Interviewer: The target is a DUF4124 domain-containing protein from an unclassified Hydrogenophaga.

Target sequence: MAGAAFAGVFKCKGPDGTVIFQDSACGPNTQSLQPAKADVGPAVNLSLPLAQRLKNPLDKRRLDAAIKISGMQMGLRKSLEHCQRNAPDQAAALQTLLNNWRSERASAISASERLIEKYLTMSERMDAFTKANEALSSIDLRASSDPAVNANNCKNAVTKIRTLLDTRYADVYAQVESGR

Starting nanobody, numbered sequentially along the chain: QVQLQESGGGLVQAGGSLRLSCAASERTFSFYDMGWFRQGPGKEREFAAAINSSRGSTYYADSVKGRFTISRDNDKNTVYLQMNSLKPDDTAVYYCAADEFILRDSVEEPEEYRYWGQGTQVTVSS

Modelled complex:
């Protein structure tokens, strides 16, 4: 019973972006998903200069999007942690936003992790994440000794993050999947 | 996507100075790594200078070190190339280039930059 169930499992993405696991083939309005390793193709030689690793322009665009997606997740976690500590009455909306974003974008997040692992050394990952964090300085909250300032900043953070997700980060999910 | 427009080129005598500007159309300009490349008559396009978005680190080709200075003004969405002590060998079309993400070891590689301006001519007479 258990072995047969594992053998028949399919990973499917619905038209609303929901990812489900089922024991039948994906339906006509769903997309069959492969493990994220299959998304990234063959391994690359990390001893080569990065320009030589990224000869395919689609891989460059996919990697750029992957770094942006990973940076957004780190930025959301950092903002949530700040608000849980410094303005807990205003943290629930950020927690809901982060949970919904992770659920909706699970495939893209997984692909991002694998692309970064495929193309970048550890040193290059640190450089990339530094750049990603600086791009998110508008949602990087600092503690104030005034609780009202902390509360207002955490309330405003939800709006700022939604705006970023709907504008600057709207296209990154397609980019990580295809390189558009 | 981002559109780039160079200006400030022209004719100058050897030993003179010019300041090139590259205006960007994107409001999130501060996220882009920026570079200047040049192509002299009958030559391949070559790296001149770059500026990193994350730390503001600057990079220069050996042929221009000490004479050229790259800088950026994020409030004006503009990157500059100040060119001093110009030589006839500096005669080229100068291109501004950008990408949302260029690693430190790739700043001199033109194929890492996705967005390009149309170029501005710099002519240095002897």
């Amino acid at each position: 019973m258990a072995g047969a169930a594992f053998a028949g499992v399919f990973k499917c993405k619905g038209p609303d972006g929901t990812v489900i696991f089922q024991d039948s083939a994906c339906g006509p309005n769903t997309q069959s998903l492969q493990p994220a390793k299959a998304d990234v193709g063959p391994a690359v030689n990390l001893s080569l200069p990065l320009a030589q690793r990224l000869k395919n322009p689609l891989d460059k665009r996919r990697l750029d999007a992957a770094i942006k997606i990973s940076g957004m997740q780190m930025g959301l976690r950092k903002s949530l942690e700040h608000c849980q500590r410094n303005a807990p009455d205003q943290a629930a909306a950020l927690q809901t936003l982060l949970n919904n974003w992770r659920s909706e974008r699970a495939s893209a997040i997984s692909a991002s992790e694998r692309l970064i692992e495929k193309y970048l050394t550890m040193s290059e990952r640190m450089d990339a994440f530094t750049k990603a964090n600086e791009a998110l300085s508008s949602i990087d909250l600092r503690a104030s000794s005034d609780p009202a300032v902390n509360a207002n900043n955490c309330k405003n953070a939800v709006t700022k993050i939604r705006t970023l997700l709907d504008t600057r980060y709207a296209d990154v999910y397609a980019q990580v999947e295809s390189g558009r | 996507q981002v559109q780039l427009q160079e200006s400030g080129g022209g004719l100058v005598q050897a030993g003179g100075s010019l300041r090139l500007s590259c205006a960007a159309s994107e409001r999130t300009f501060s996220f882009y790594d920026m570079g200047w490349f040049r192509q002299g008559p009958g030559k391949e396009r070559e790296f001149a200078a770059a500026i990193n978005s994350s730390r503001g680190s600057t990079y220069y080709a050996d042929s221009v070190k000490g004479r050229f200075t790259i800088s950026r003004d994020n409030d004006k969405n503009t990157v500059y190339l100040q060119m001093n002590s110009l030589k006839p060998d500096d005669t080229a079309v100068y291109y501004c280039a950008a990408d949302e993400f260029i690693l430190r070891d790739s700043v001199e590689e033109p194929e890492e930059y996705r967005y390009w301006g149309q170029g501005t001519q710099v002519t240095v007479s002897s």

Designer: Every structure and shift in binding here is predicted, not measured.

Interviewer: The first round changes the binder's leucine 103 to proline, in CDR3. Would that impair recognition?

Designer: No, predicted recognition improves greatly, and this becomes the current lead. The starting nanobody has no reliable placement, whereas its new Pro103 rests against target Leu50 and Glu124. Proline restricts the backbone, so it may hold the loop in a shape that fits.

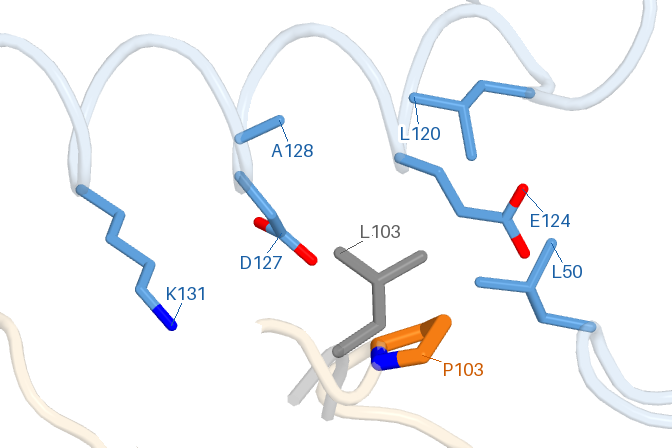
Leucine 103 to proline, old side chain gray and new orange, with target residues including Leu50 and Glu124 in blue. Each close-up shows one of several predicted models, with close polar atoms joined by dashes; some don't hold up in repeat predictions, and the text doesn't count them.

Interviewer: What does arginine 55 to glycine, in CDR2, do to the interaction?

Designer: It tightens the modelled interaction and is kept. Arginine lay against target Glu134, making a salt bridge and a backbone hydrogen bond. Glycine makes no lasting contact, but binder Ser54 gains a hydrogen bond to Glu134. Perhaps the more flexible loop settles better.

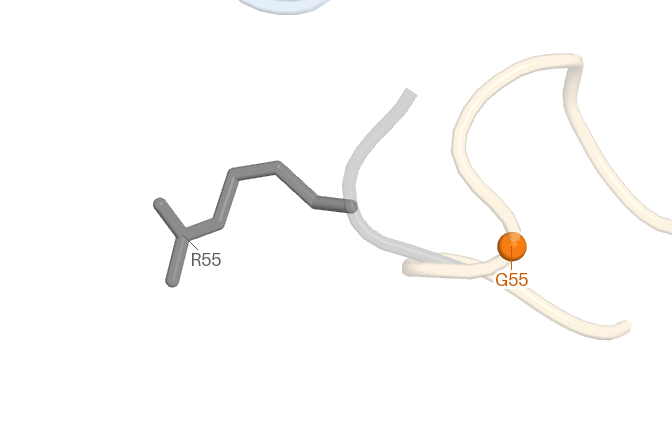
Arginine 55 to glycine, with the old binder laid onto the new pose and no target residue near enough to draw.

Interviewer: Do glutamate 100 to phenylalanine and glutamate 112 to leucine, together in CDR3, gain or lose affinity?

Designer: They gain predicted affinity, and both join the current lead. Binder Glu100 paired with target Lys68 but sat near the negative Asp64. Phenylalanine covers target Asp64, Ile67, Lys68 and Lys131, keeping a backbone hydrogen bond to Lys131. At 112, hydrogen bonds to the backbone of target Leu50 and Ala51 give way to packing against both and Lys60. Greasy side chains seem to suit these patches, though this round cannot divide the credit.

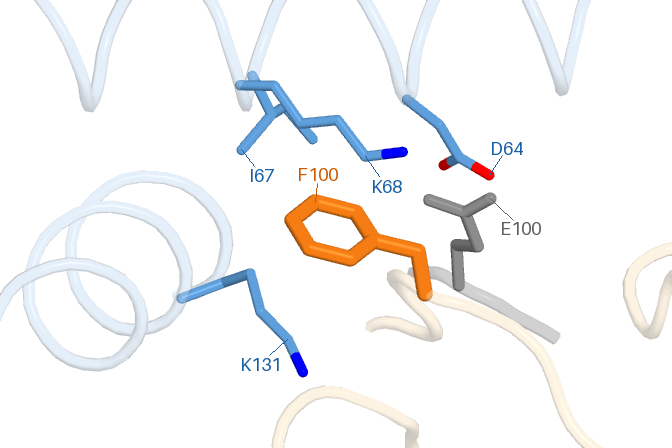
Glutamate 100 to phenylalanine, beside target Asp64, Ile67, Lys68 and Lys131.

Interviewer: Would aspartate 99 to glutamate, in CDR3, impair recognition?

Designer: No, predicted recognition stays about level, so the current lead stands. Either acid forms a salt bridge with target Lys60 while lying near Asp64. Glutamate also leans on Lys60, but binder Leu112 stops doing so, possibly an even trade.

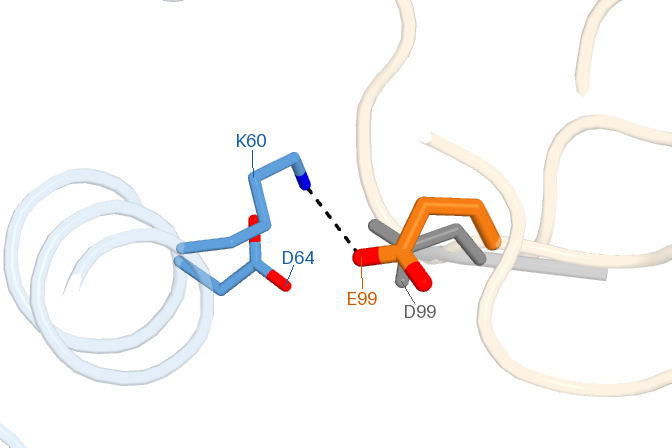
Aspartate 99 to glutamate, with target Lys60 and Asp64.

Interviewer: Say what phenylalanine 100 to tyrosine does to the interaction.

Designer: Nothing notable is predicted, and phenylalanine stays. Tyrosine meets the same four target residues and keeps the backbone bond, although binder Phe31 loses touch with target Ala135. The shared ring appears to be what counts.

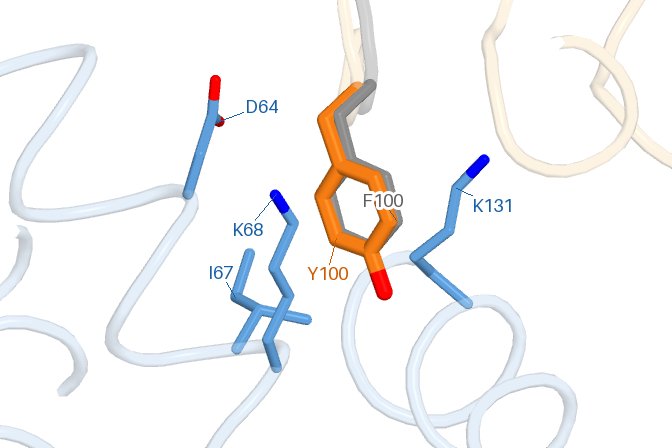
Phenylalanine 100 to tyrosine, among target Asp64, Ile67, Lys68 and Lys131.

Interviewer: Does serine 106 to arginine, in CDR3, gain or lose affinity?

Designer: It loses a great deal of predicted affinity and is dropped. Serine only grazes target Leu50 and Glu124, and with arginine the nanobody cannot be placed reliably. A long, positive side chain may be hard to accommodate, but there are no new contacts to judge from.

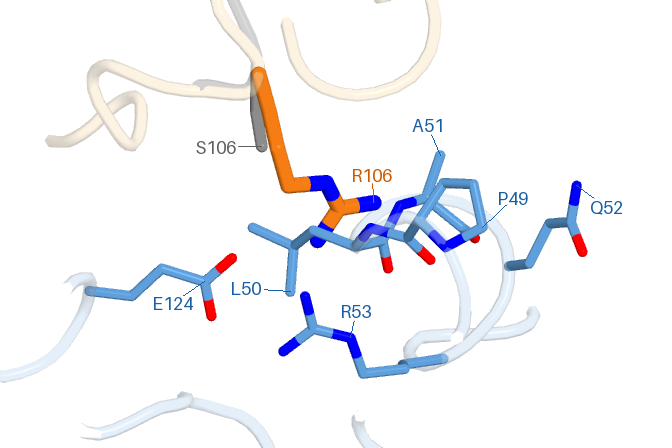
Serine 106 to arginine, laid onto the earlier design's pose near target Leu50, Arg53 and Glu124.

Interviewer: Phenylalanine 100 to methionine would impair recognition. True?

Designer: True, predicted recognition falls sharply. Methionine still reaches target Asp64, Ile67 and Lys68, but loses both the packing and the backbone bond with Lys131. Binder Phe31 and Ser53 lose their hydrogen bonds to that lysine too, suggesting that the ring helps organize its surroundings.

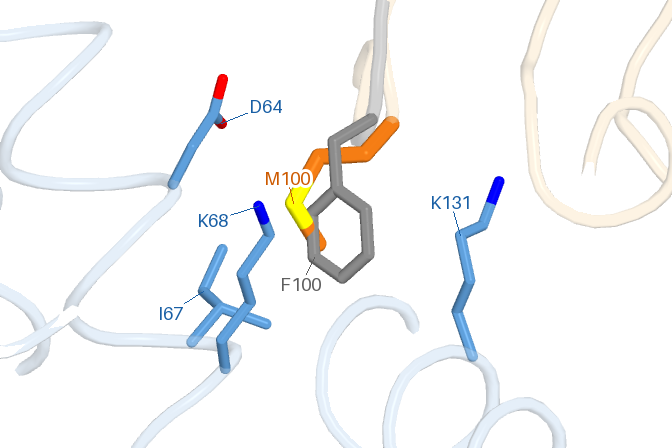
Phenylalanine 100 to methionine, with target Asp64, Ile67, Lys68 and Lys131.

Interviewer: What does proline 103 to phenylalanine do to the interaction?

Designer: It greatly loosens the modelled interaction. The ring keeps proline's partners, target Leu50 and Glu124, and adds Leu120. However, binder Phe101 loses its own contact with Leu120, and binder Arg104 loses a backbone hydrogen bond to target Asp127. Since leucine also fares poorly here, loop shape may matter more than greasy surface.

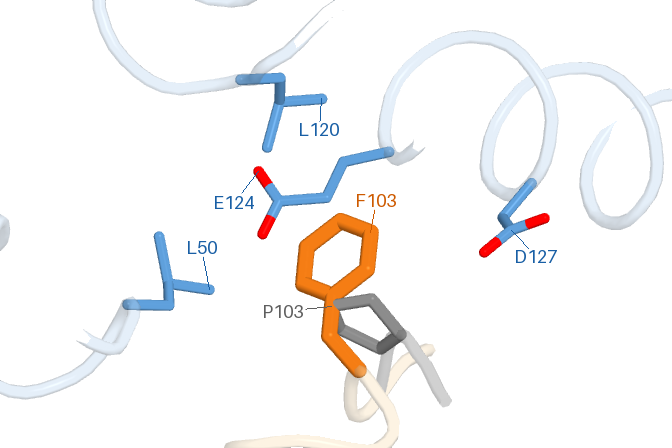
Proline 103 to phenylalanine, near target Leu50, Leu120, Glu124 and Asp127.

Interviewer: Take threonine 28 to alanine, in CDR1, with phenylalanine 100 to threonine. Is affinity gained or lost?

Designer: Much predicted affinity is lost, and neither is kept. Position 28 only brushes target Arg168 either way, while threonine at 100 replaces the ring's broad packing with glancing contact on target Asp64 and Lys131. That makes 100 the likelier cause, though the pair doesn't isolate it.

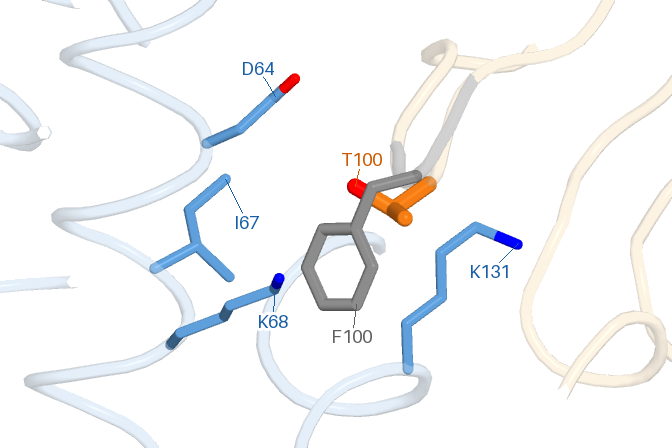
Phenylalanine 100 to threonine, beside target Asp64, Ile67, Lys68 and Lys131.

Interviewer: Would phenylalanine 100 to glycine impair recognition?

Designer: Yes, recognition is expected to weaken. The backbone bond to target Lys131 survives, but the side-chain packing disappears. Binder Phe31 picks up contact with target Lys68, which may cushion the loss. Glycine costs less than methionine, so size alone cannot explain this position.

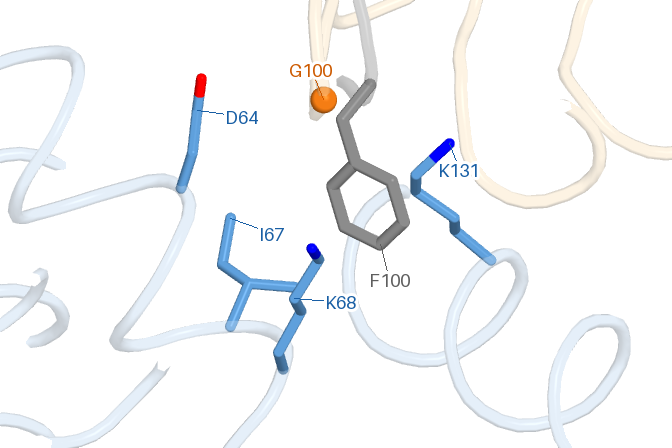
Phenylalanine 100 to glycine, with target Asp64, Ile67, Lys68 and Lys131.

Interviewer: Say what phenylalanine 101 to leucine, in CDR3, does to the interaction.

Designer: It loosens the predicted interaction severely. Phenylalanine nestles among target Ile67, Leu120, Asp127, Ala128 and Lys131, with a backbone hydrogen bond to Lys60. With leucine, no dependable arrangement emerges, so being hydrophobic is apparently not enough.

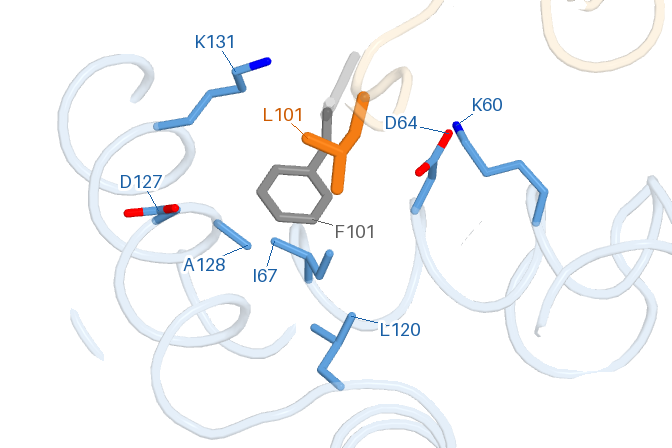
Phenylalanine 101 to leucine, among target residues including Ile67, Leu120 and Ala128.

Interviewer: Does serine 54 to glycine, in CDR2, combined with aspartate 99 to glutamate, gain or lose affinity?

Designer: Neither; computed affinity is roughly conserved, and the current lead is unchanged. In the lead, binder Ser54 only skims target Glu134, as does glycine. Glutamate again keeps the salt bridge and packs against target Lys60, while binder Leu112 loses that contact.

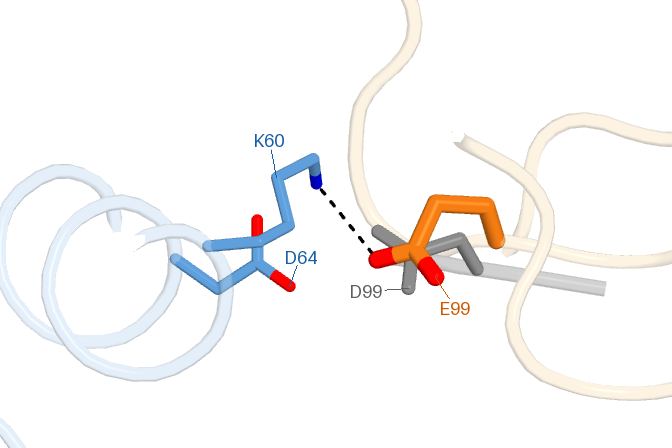
Aspartate 99 to glutamate, beside target Lys60 and Asp64.

Interviewer: Leucine 112 to aspartate would impair recognition. True?

Designer: True, and the predicted loss is large. Aspartate touches target Ala51 and hydrogen-bonds to its backbone, but gives up leucine's contacts with Leu50 and Lys60. Binder Glu109 also loses its bond to Ala51. The new bond therefore seems merely to replace another while packing is lost.

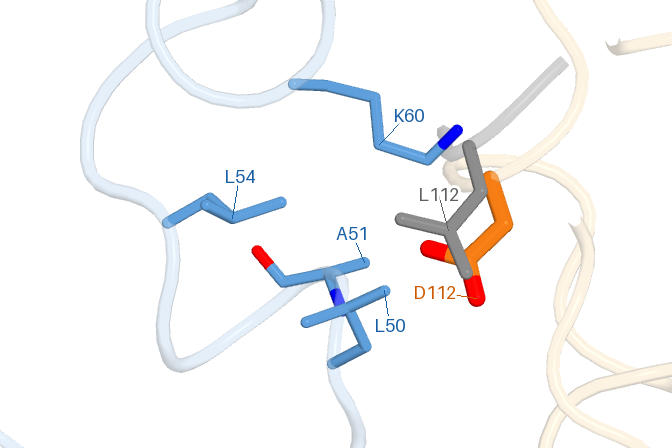
Leucine 112 to aspartate, with target Leu50, Ala51, Leu54 and Lys60.

Interviewer: What does phenylalanine 101 to isoleucine do to the interaction?

Designer: The modelled interaction becomes far looser. As with leucine, the nanobody has no convincing placement. The patch around target Ile67, Leu120 and Ala128 probably needs a broad, flat ring that neither branched side chain can imitate.

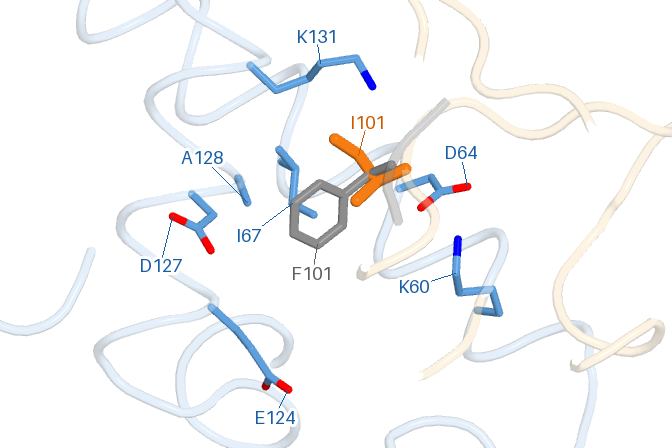
Phenylalanine 101 to isoleucine, near target Ile67, Asp127, Ala128 and Lys131.

Interviewer: Does leucine 112 to isoleucine gain or lose affinity against the current lead?

Designer: It loses predicted affinity, though less than aspartate does. Isoleucine still meets target Leu50, Ala51 and Lys60, but hydrogen bonds vanish between binder Glu109 and target Ala51, and between binder Arg104 and target Asp127. Branching closer to the backbone may nudge the loop.

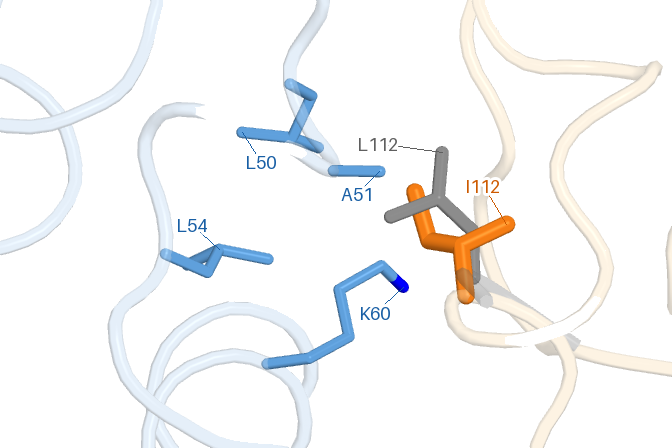
Leucine 112 to isoleucine, beside target Leu50, Ala51, Leu54 and Lys60.

Interviewer: Would phenylalanine 100 to aspartate impair recognition?

Designer: Yes, predicted recognition drops steeply. Aspartate keeps the backbone bond and gains a salt bridge with target Lys68, but no longer packs against Ile67 or Lys131. It also puts negative charge beside target Asp64. One favorable charge pair seemingly cannot repay those costs.

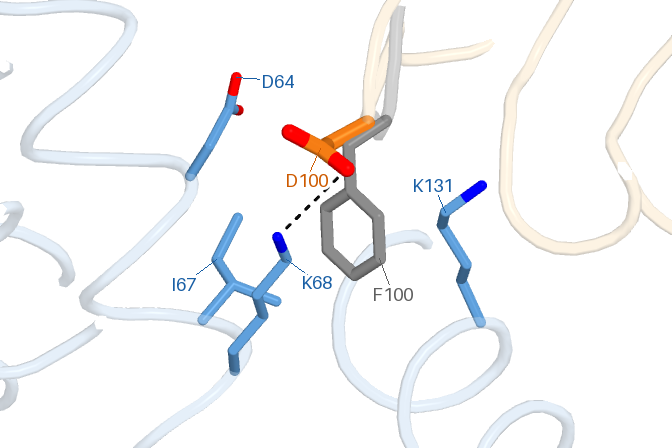
Phenylalanine 100 to aspartate, among target Asp64, Ile67, Lys68 and Lys131.

Interviewer: Say what serine 106 to lysine and arginine 114 to glutamine, both in CDR3, do to the interaction.

Designer: Together they greatly loosen it in the prediction. Lysine turns serine's faint contact into a salt bridge with target Glu124, and glutamine stays against target Arg61 without arginine's like charge. Both look helpful, so the direct contacts don't explain the result. Elsewhere, binder Asp105 approaches the negative target Asp127, and binder Glu109 loses its bond to target Ala51. Neither change can be blamed alone.

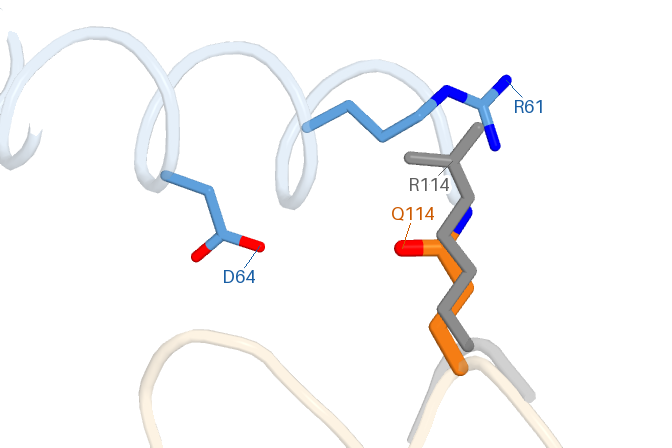
Arginine 114 to glutamine, with target Arg61 and Asp64.

Interviewer: Does phenylalanine 100 to proline gain or lose affinity?

Designer: It loses much of its expected affinity. Proline retains the backbone bond to target Lys131, but of the ring's four packing partners only Asp64 remains. Binder Ser53 loses its bond to target Glu134, and a new salt bridge from binder Arg114 to target Asp64 apparently cannot compensate.

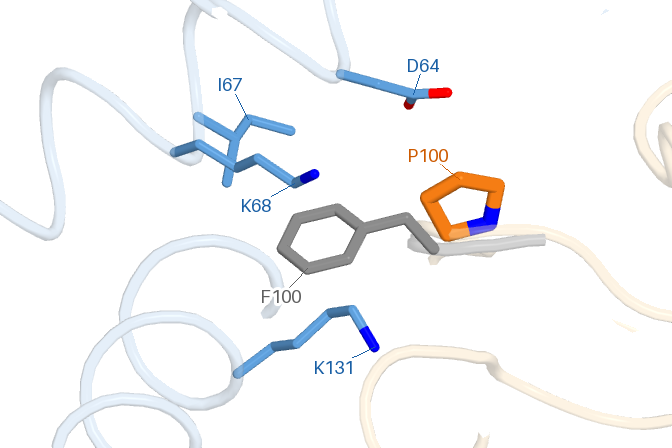
Phenylalanine 100 to proline, near target Asp64, Ile67, Lys68 and Lys131.

Interviewer: Which design comes out best overall?

Designer: The lead from the third round, carrying leucine 103 to proline, arginine 55 to glycine, glutamate 100 to phenylalanine and glutamate 112 to leucine. It is predicted to bind far better than the start, with a confidently modelled interface.

Its sequence: QVQLQESGGGLVQAGGSLRLSCAASERTFSFYDMGWFRQGPGKEREFAAAINSSGGSTYYADSVKGRFTISRDNDKNTVYLQMNSLKPDDTAVYYCAADFFIPRDSVEEPELYRYWGQGTQVTVSS

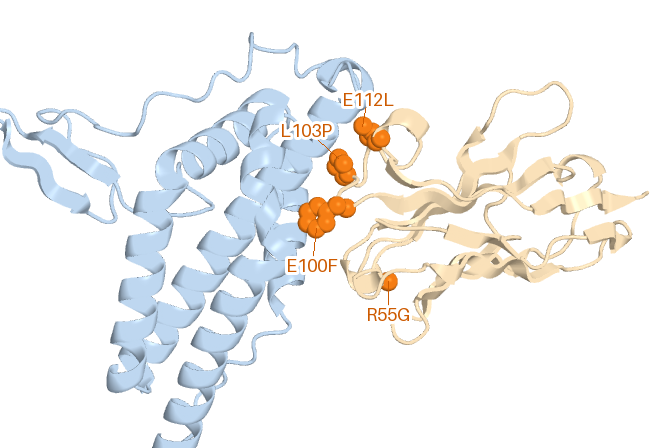
The whole final complex, target pale blue and binder pale orange, with side chains that differ from the start as orange spheres.

Interviewer: What does this target want from a binder?

Designer: The predictions favor a CDR3 that lays two aromatic rings against the target's helices. Position 100 takes phenylalanine or tyrosine, covering target Asp64, Ile67, Lys68 and Lys131, while 101 prefers phenylalanine against target Ile67, Leu120 and Ala128. They also favor proline at 103 and leucine at 112, both meeting target Leu50, and glycine over arginine at 55.

Polar contacts surround that core. Binder Asp33, Asp99 and Arg104 pair with target Lys131, Lys60 and Asp127, respectively. Hydrogen bonds link binder Phe31 and Ser53 to target Lys131, binder Ser53 to target Glu134, and binder Glu109 to target Ala51.

The predictions argue against nonaromatic replacements at 100 or 101, bulky residues at 103, aspartate or isoleucine at 112, and probably long, positive side chains at 106. They give no reason to trade the core's packing for an extra salt bridge or hydrogen bond.